# Mutations in a nanobody against the mannose-6-phosphate receptor

The starting design was a 118-residue nanobody that sat with all three CDRs against strands and loops of an MRH domain from the human cation-independent mannose-6-phosphate receptor. All structures here were modelled, and all binding effects were predicted from those models rather than measured.

Target: VDCQVTDLAGNEYDLTGLSTVRKPWTAVDTSVDGRKRTFYLSVCNPLPYIPGCQGSAVGSCLVSEGNSWNLGVVQMSPQAAANGSLSIMYVNGDKCGNQRFSTRITFECAQISGSPAFQLQDGCEYVFIWRTVEACPV

Starting binder: ELQLVESGGGLVQAGGSLTVSCAASGFDLINYNVHWSRQAPGKERELVATIDVIGLIGYADTVKGRFTISRDNAKNTLYLQMNSLKPEDTAMYYCAREGRITGGEFYWGQGTQVTVSG

Predicted structure:
């Protein structure tokens, strides 16, 4: 999908630098009961092959306890809020209760070469914060 | 409006069994990570048992083999079956849902008291 976005104020953003990396981005978290969770995340392009995260256009994948789940596919371009923050939504993941898994990545402009950090799990939605220079206006 | 209401606590003899329940409203339990925790007087709240949305169940070492967490999706109710109860299991038992809420990442019920004598 397109990796450029323009907000309502006319500021332009380009996340392409995060989408062309050779390896998938990763984030790690420890669940409330002590289990390690490893997340693989893409930006604008699907993830490379990861066992268990099969399917068309996977954008987000969870690996935990030897198992993997699709947490949403690449279907939508990044969106910009009026305040200049950027977000990516990956939806239509594996079945989760009576819904499907989804992923939200919120980007913040920062003068660092940052990486995604797990923020929280809100039911079937996994939320990440990503402070990075690529999220600043071009 | 989110609500978690625990019930079923009471006094039980050591070696006995008790089931506590947590009725949820305002959301579907099947879509959330949920757990039981407990707090004894003068102690910190501790995790007892969990069910997550991917179907994994966890137990604290102190209750493994004695306690069973389950849920009934039709009744939207979480259960904790407690067997072989010991005096050290005496505590206020709370159910919780993980997820963003005002003021935190967990929504807690009011608790139900379990007292094990003898």

Numbering runs sequentially along each chain and follows no antibody scheme. In CDR1, Asp28 and Asn31 hydrogen-bonded to target Asn98, and Asn33 to target Gln121. In CDR2, Val53 lay against target Cys96 and Phe101, and Ile54 against target Trp69 and Phe101. CDR3 rested Arg100 on target Leu120 and Phe106 on target Val32, while framework Leu47 met target Val32 and Asp33.

1. For Asp28His with Ile54Trp, the predicted outcome was a large loss of affinity. The original residues had contacted target Asn98 and the aromatic pair Trp69 and Phe101, respectively. The variant could not be placed reliably, so there were no trustworthy new contacts to explain the loss.

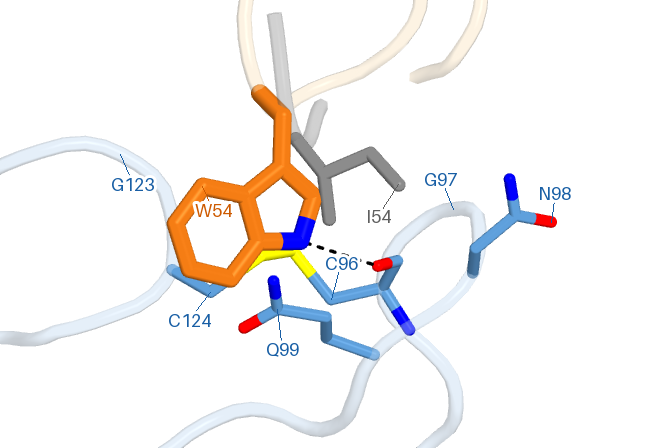
Ile54Trp near target Cys96 to Gln99, with the earlier binder overlaid on the new pose, the old side chain gray, the new one orange and target residues blue. In every panel, a dashed line is a polar contact in that particular model; the text goes by what most predictions agree on, which may be fewer bonds.

2. Following Ile30Val, Val53Thr, Leu56Ser and Thr102Arg, the complex was predicted to be more stable, and this became the best design so far. Thr53 kept valine's packing against target Cys96 and Phe101 and added a hydrogen bond to target Gln121. Val30 still lay on target Gly97, Ser56 only grazed target Arg35 where leucine had packed, and binder position 102 stayed out of steady contact. Threonine offers a hydroxyl within valine's shape, a plausible source of the gain, though the four mutations were not separated.

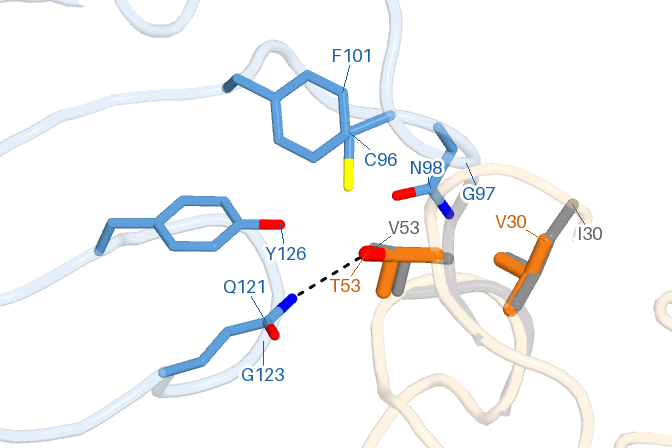
Val53Thr and Ile30Val with target Cys96, Gly97, Phe101 and Gln121.

3. The bottom line on Asp52Glu with Gly58Tyr was slightly improved predicted binding, and both were carried forward. Glu52 kept the salt bridge to target Arg35 but came close to the like charge of target Asp33. Tyr58 packed against that aspartate, which glycine had hardly reached, while binder Thr50 lost its hydrogen bond to it. The added packing may have narrowly outweighed these costs.

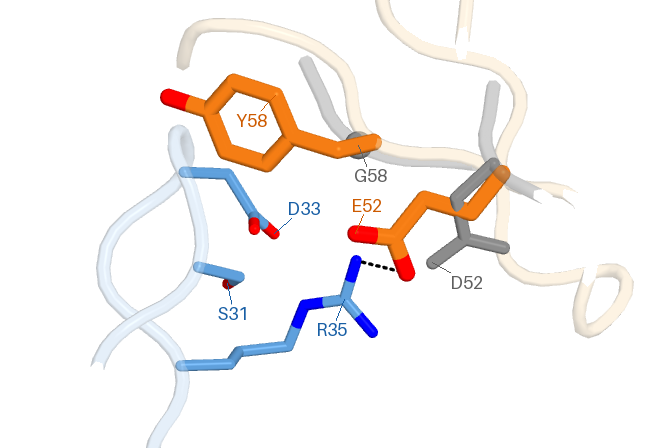
Asp52Glu and Gly58Tyr beside target Ser31, Asp33 and Arg35.

4. For Val30Ile, Glu52Gln, Thr53Trp and Ile54Phe, the prediction was a large drop in affinity. No dependable binding mode emerged. The mutations removed the charge paired with target Arg35 and the hydroxyl bonded to target Gln121, and put two large rings where smaller side chains had met target Phe101. Crowding was a possible cause.

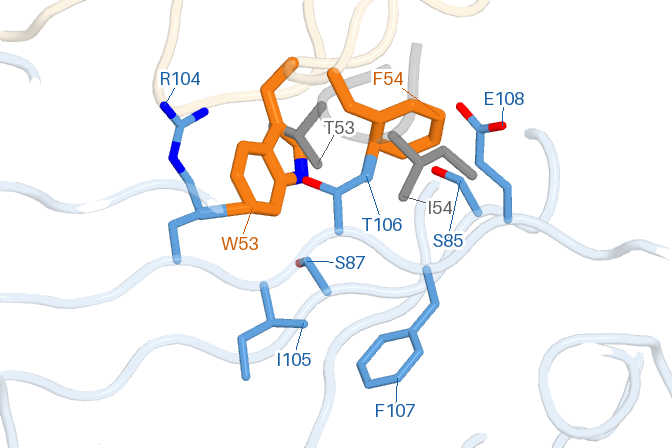
Thr53Trp and Ile54Phe near target Arg104 to Glu108, with the earlier binder overlaid on the new pose.

5. Following Asp28Thr and Ile54Gly, the modelled complex was less stable. Thr28 lost the hydrogen bond to target Asn98, and Gly54 gave up nearly all of isoleucine's packing against target Leu62, Trp69 and Phe101. Binder Asn31 also parted from target Cys124, and binder Thr53 from target Phe101. Leaving a hydrophobic patch uncovered was probably costly, but either mutation could have contributed.

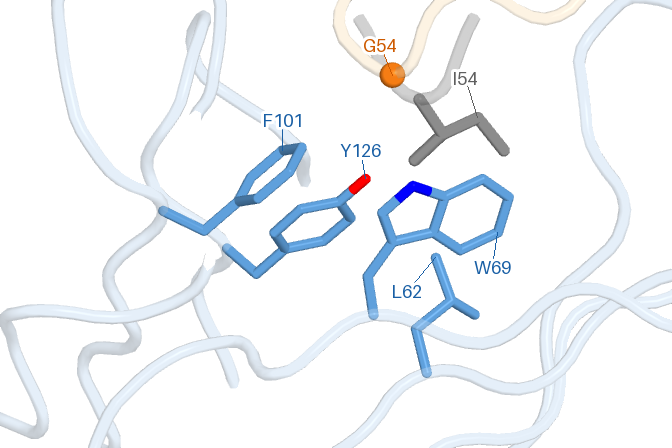
Ile54Gly with target Leu62, Trp69, Phe101 and Tyr126.

6. Val30Ile, Thr53Ala, Ser56Leu and Phe106Leu together left predicted binding about the same and were not kept. Ile30 still met target Gly97, but Ala53 lost threonine's hydrogen bond and most of its packing, and Leu106 lost touch with target Val32. Leu56 traded a hydrogen bond to target Arg35 for packing against it and target Trp69. Binder Tyr32 and Tyr58 gained contacts with target Asp122 and Glu65, respectively, so gains and losses may have cancelled.

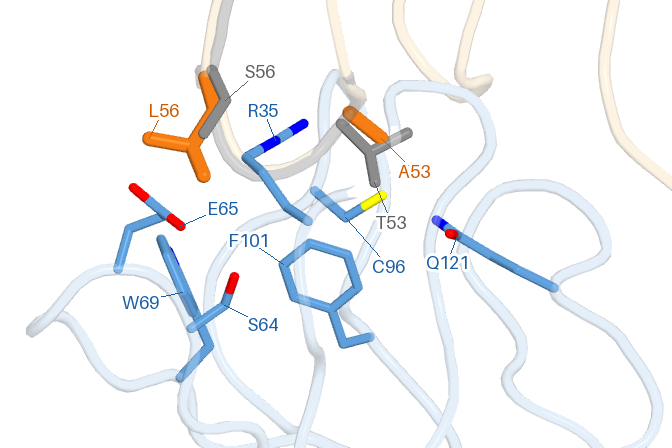
Thr53Ala and Ser56Leu with target Arg35, Trp69, Cys96, Phe101 and Gln121.

7. For Glu105Tyr, the predicted outcome was a gain of affinity, giving a new best design so far. Glutamate had only brushed target Gln119 and Leu120. Tyrosine packed against target Leu120 and Gln121 and hydrogen-bonded to the latter's backbone. This strand seemed to suit a neutral side chain that could both cover the leucine and donate a hydrogen bond.

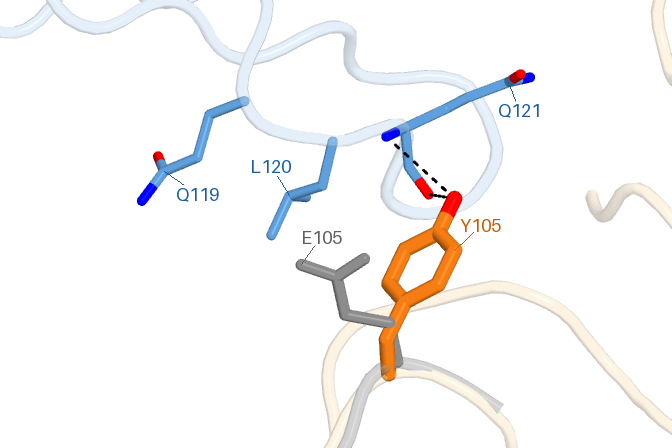
Glu105Tyr alongside target Gln119, Leu120 and Gln121.

8. Following Val30Ile, Thr53Ala, Glu98Arg and Tyr105Glu, the complex was computed to be far less stable. Its geometry was too uncertain to read. The mutations removed two side chains that had hydrogen-bonded to target Gln121 and reversed a charge that had rested against target Val32. The first two mutations had been tolerated in variant 6, which cast suspicion on the latter two without isolating either.

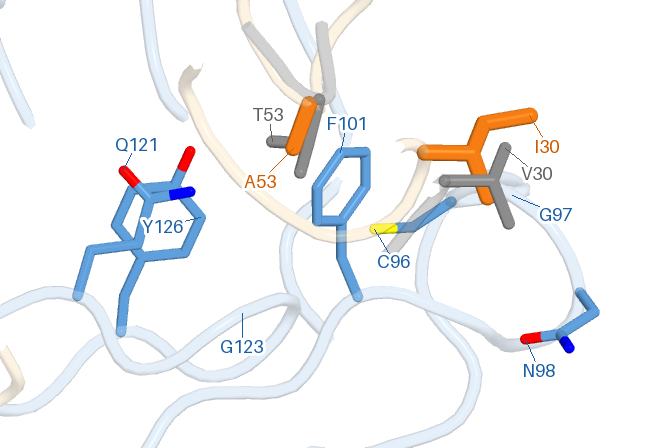
Thr53Ala and Val30Ile with target Cys96, Gly97, Phe101 and Gln121.

9. The bottom line on His35Val, Ile54Asp, Tyr58Asn and Tyr105Ile was much poorer predicted binding. His35 had packed against target Val32, Tyr58 had hydrogen-bonded to target Arg35 and Glu65, and Tyr105 had held target Leu120 and Gln121. No reliable arrangement replaced these contacts. Burying Asp54 in the hydrophobic patch that isoleucine had covered would be unfavorable, but its share of the loss was unknown.

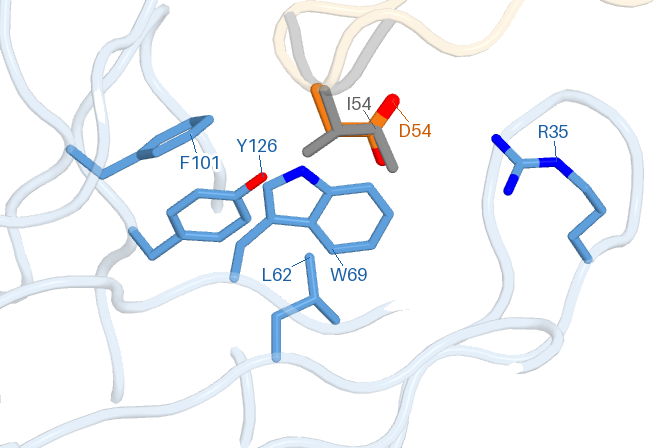
Ile54Asp with target Arg35, Leu62, Trp69 and Phe101.

10. For Thr53Trp alone, a large loss of affinity was predicted. Threonine had fitted against target Cys96, Phe101 and Gln121, whereas with tryptophan the binder found no convincing seat. Since valine, threonine and alanine had all been accommodated, the site probably lacked room for an indole. This mutation could by itself have accounted for variant 4.

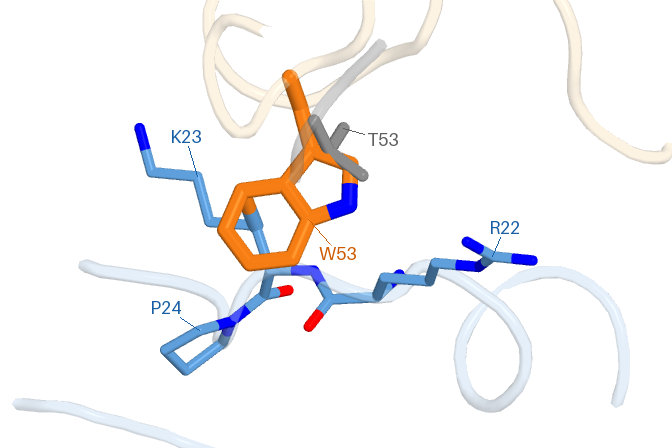
Thr53Trp near target Arg22, Lys23 and Pro24, with the earlier binder overlaid on the new pose.

11. Following Val30Thr, the modelled complex was about equally stable, and valine stayed. Packing against target Gly97 gave way to glancing contacts with target Cys96, Gly97 and Asn98, suggesting that this packing contributed little.

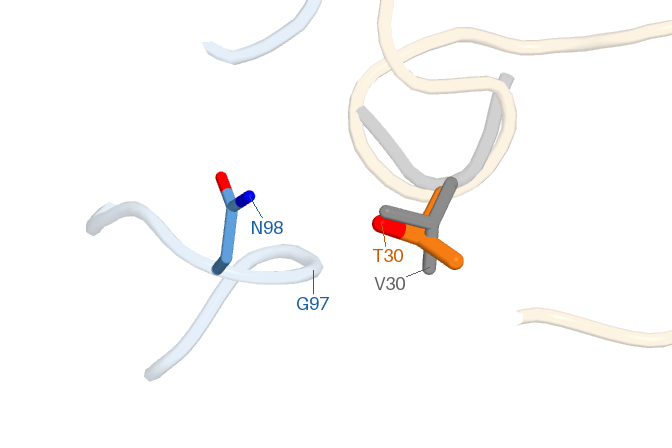
Val30Thr beside target Gly97 and Asn98.

12. Glu52Trp left predicted binding essentially unaffected and was not adopted. Tryptophan gave up the salt bridge to target Arg35, removed the like charge near target Asp33, and packed against target Ser31, Arg35 and Arg37. Binder Ser56 and Ile57 gained hydrogen bonds, while binder Leu47 and Arg100 lost some packing. An indole lying against arginines was apparently a fair exchange for a charge that was both attracted and repelled.

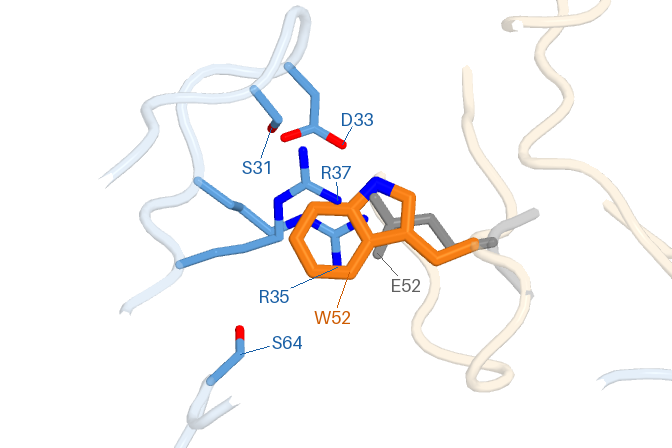
Glu52Trp with target Ser31, Asp33, Arg35 and Arg37.

13. For Ile54Val, the predicted outcome was no real change in affinity, and isoleucine was retained. Valine still covered target Trp69 and Phe101 but fell short of target Leu62, and binder Asn31 lost its backbone hydrogen bond to target Cys124. Neither lost contact appeared essential.

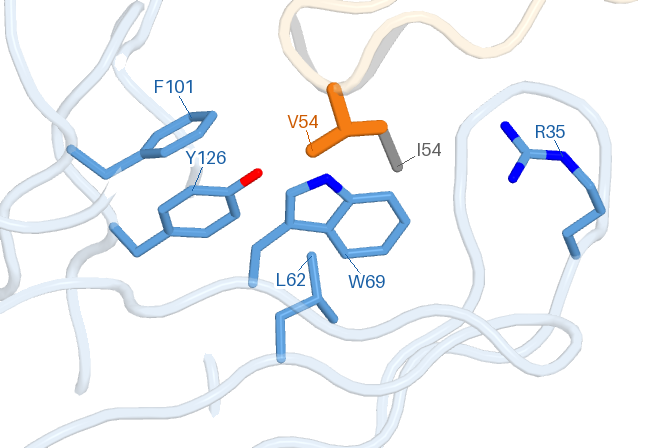
Ile54Val with target Leu62, Trp69 and Phe101.

14. Following Arg100Leu and Tyr105Glu, the complex was predicted to be less stable. Leu100 kept the contact with target Leu120 and the backbone hydrogen bond to target Asp122, though it no longer packed against that aspartate. Glu105 lost tyrosine's packing and hydrogen bond, merely skimming target Gln119 and Leu120. Undoing variant 7 was probably enough to explain the loss, leaving the effect of Leu100 unresolved.

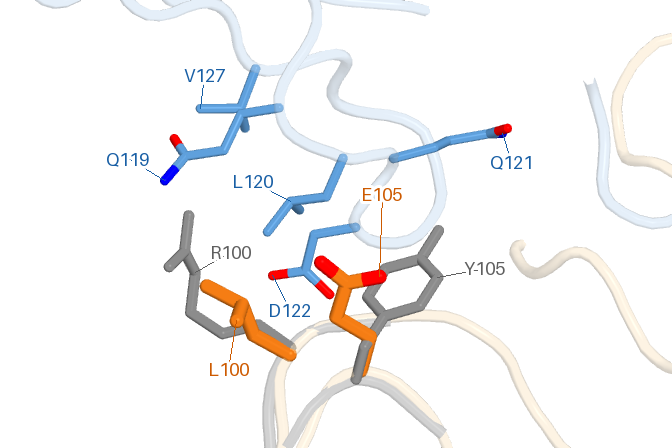
Arg100Leu and Tyr105Glu along target Gln119 to Asp122.

15. The bottom line on Thr50Asn was improved predicted binding, and it joined the best design so far. Thr50 had been making no steady contact, whereas Asn50 restored the hydrogen bond to target Asp33 lost in variant 3. The amide's longer reach probably made this possible. The gain came even though binder Leu47 drew away from target Val32, and binder Ile54 from target Leu62.

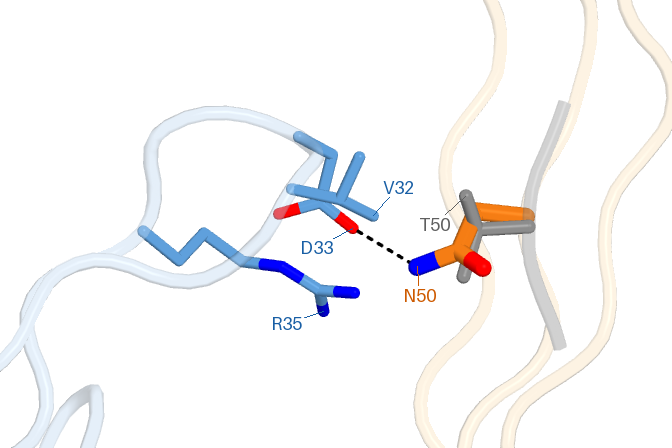
Thr50Asn beside target Val32, Asp33 and Arg35.

16. For Ile54Trp alone, the prediction was a loss of affinity. Tryptophan reached target Leu62, Trp69 and Phe101, where isoleucine had by then packed only against Trp69, and binder Leu47 regained target Val32. However, binder Thr53 and Tyr105 both lost their hydrogen bonds to target Gln121, and Tyr105 its packing there. The larger ring seemed to gain local contact by displacing the binder from that glutamine.

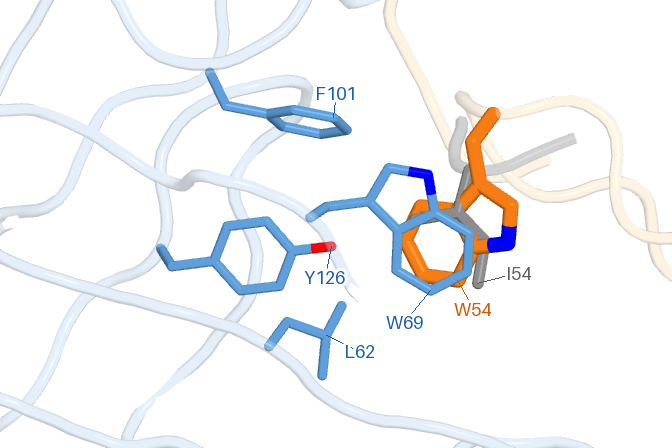
Ile54Trp with target Leu62, Trp69, Phe101 and Tyr126.

17. Following Tyr105Gln, the modelled complex was about as stable as before, and tyrosine stayed. Glutamine still packed against target Leu120 and hydrogen-bonded to the backbone of target Gln119 instead of Gln121. An aromatic ring therefore seemed unnecessary, and the contrast with the similarly sized glutamate pointed to a preference for a neutral hydrogen-bond donor.

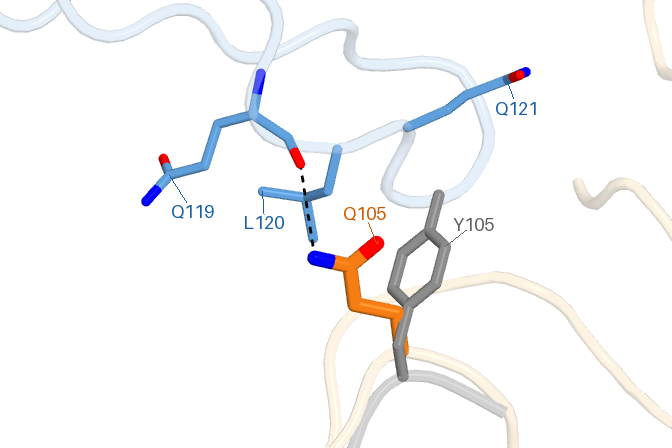
Tyr105Gln alongside target Gln119, Leu120 and Gln121.

The best design overall was variant 15, which had a confidently modelled interface and was predicted to bind far better than the start. It carried Ile30Val, Thr50Asn, Asp52Glu, Val53Thr, Leu56Ser, Gly58Tyr, Thr102Arg and Glu105Tyr.

Final binder: ELQLVESGGGLVQAGGSLTVSCAASGFDLVNYNVHWSRQAPGKERELVANIETIGSIYYADTVKGRFTISRDNAKNTLYLQMNSLKPEDTAMYYCAREGRIRGGYFYWGQGTQVTVSG

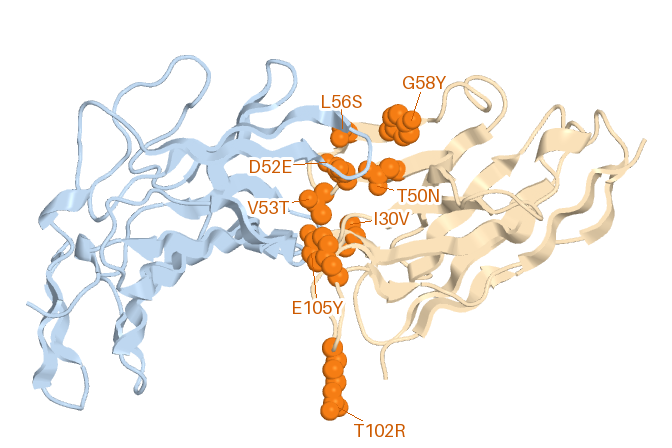
The whole final complex, with the target pale blue, the binder pale orange and the side chains that differ from the start as orange spheres.

The predictions favored a binder that covered the target's Trp69 and Phe101 patch with modest side chains while staying close to target Leu120 and Gln121. That meant a small residue at binder position 53, with threonine also able to bond to target Gln121, and isoleucine or valine at position 54. The clearest single gains came from neutral hydrogen-bond donors: asparagine at binder position 50, facing target Asp33, and tyrosine at 105, lying on target Leu120 and bonding to the nearby backbone, where glutamine served about as well. Binder Asp28, Asn31 and Asn33 bonded to target Asn98 or Gln121 in both the starting and final designs, though none was tested alone. Binder positions 30 and 52 were more forgiving, accepting threonine and tryptophan, respectively. The predictions argued against tryptophan at binder position 53 or 54 and glutamate at 105, and, less certainly because they came with other mutations, against glycine or aspartate at 54.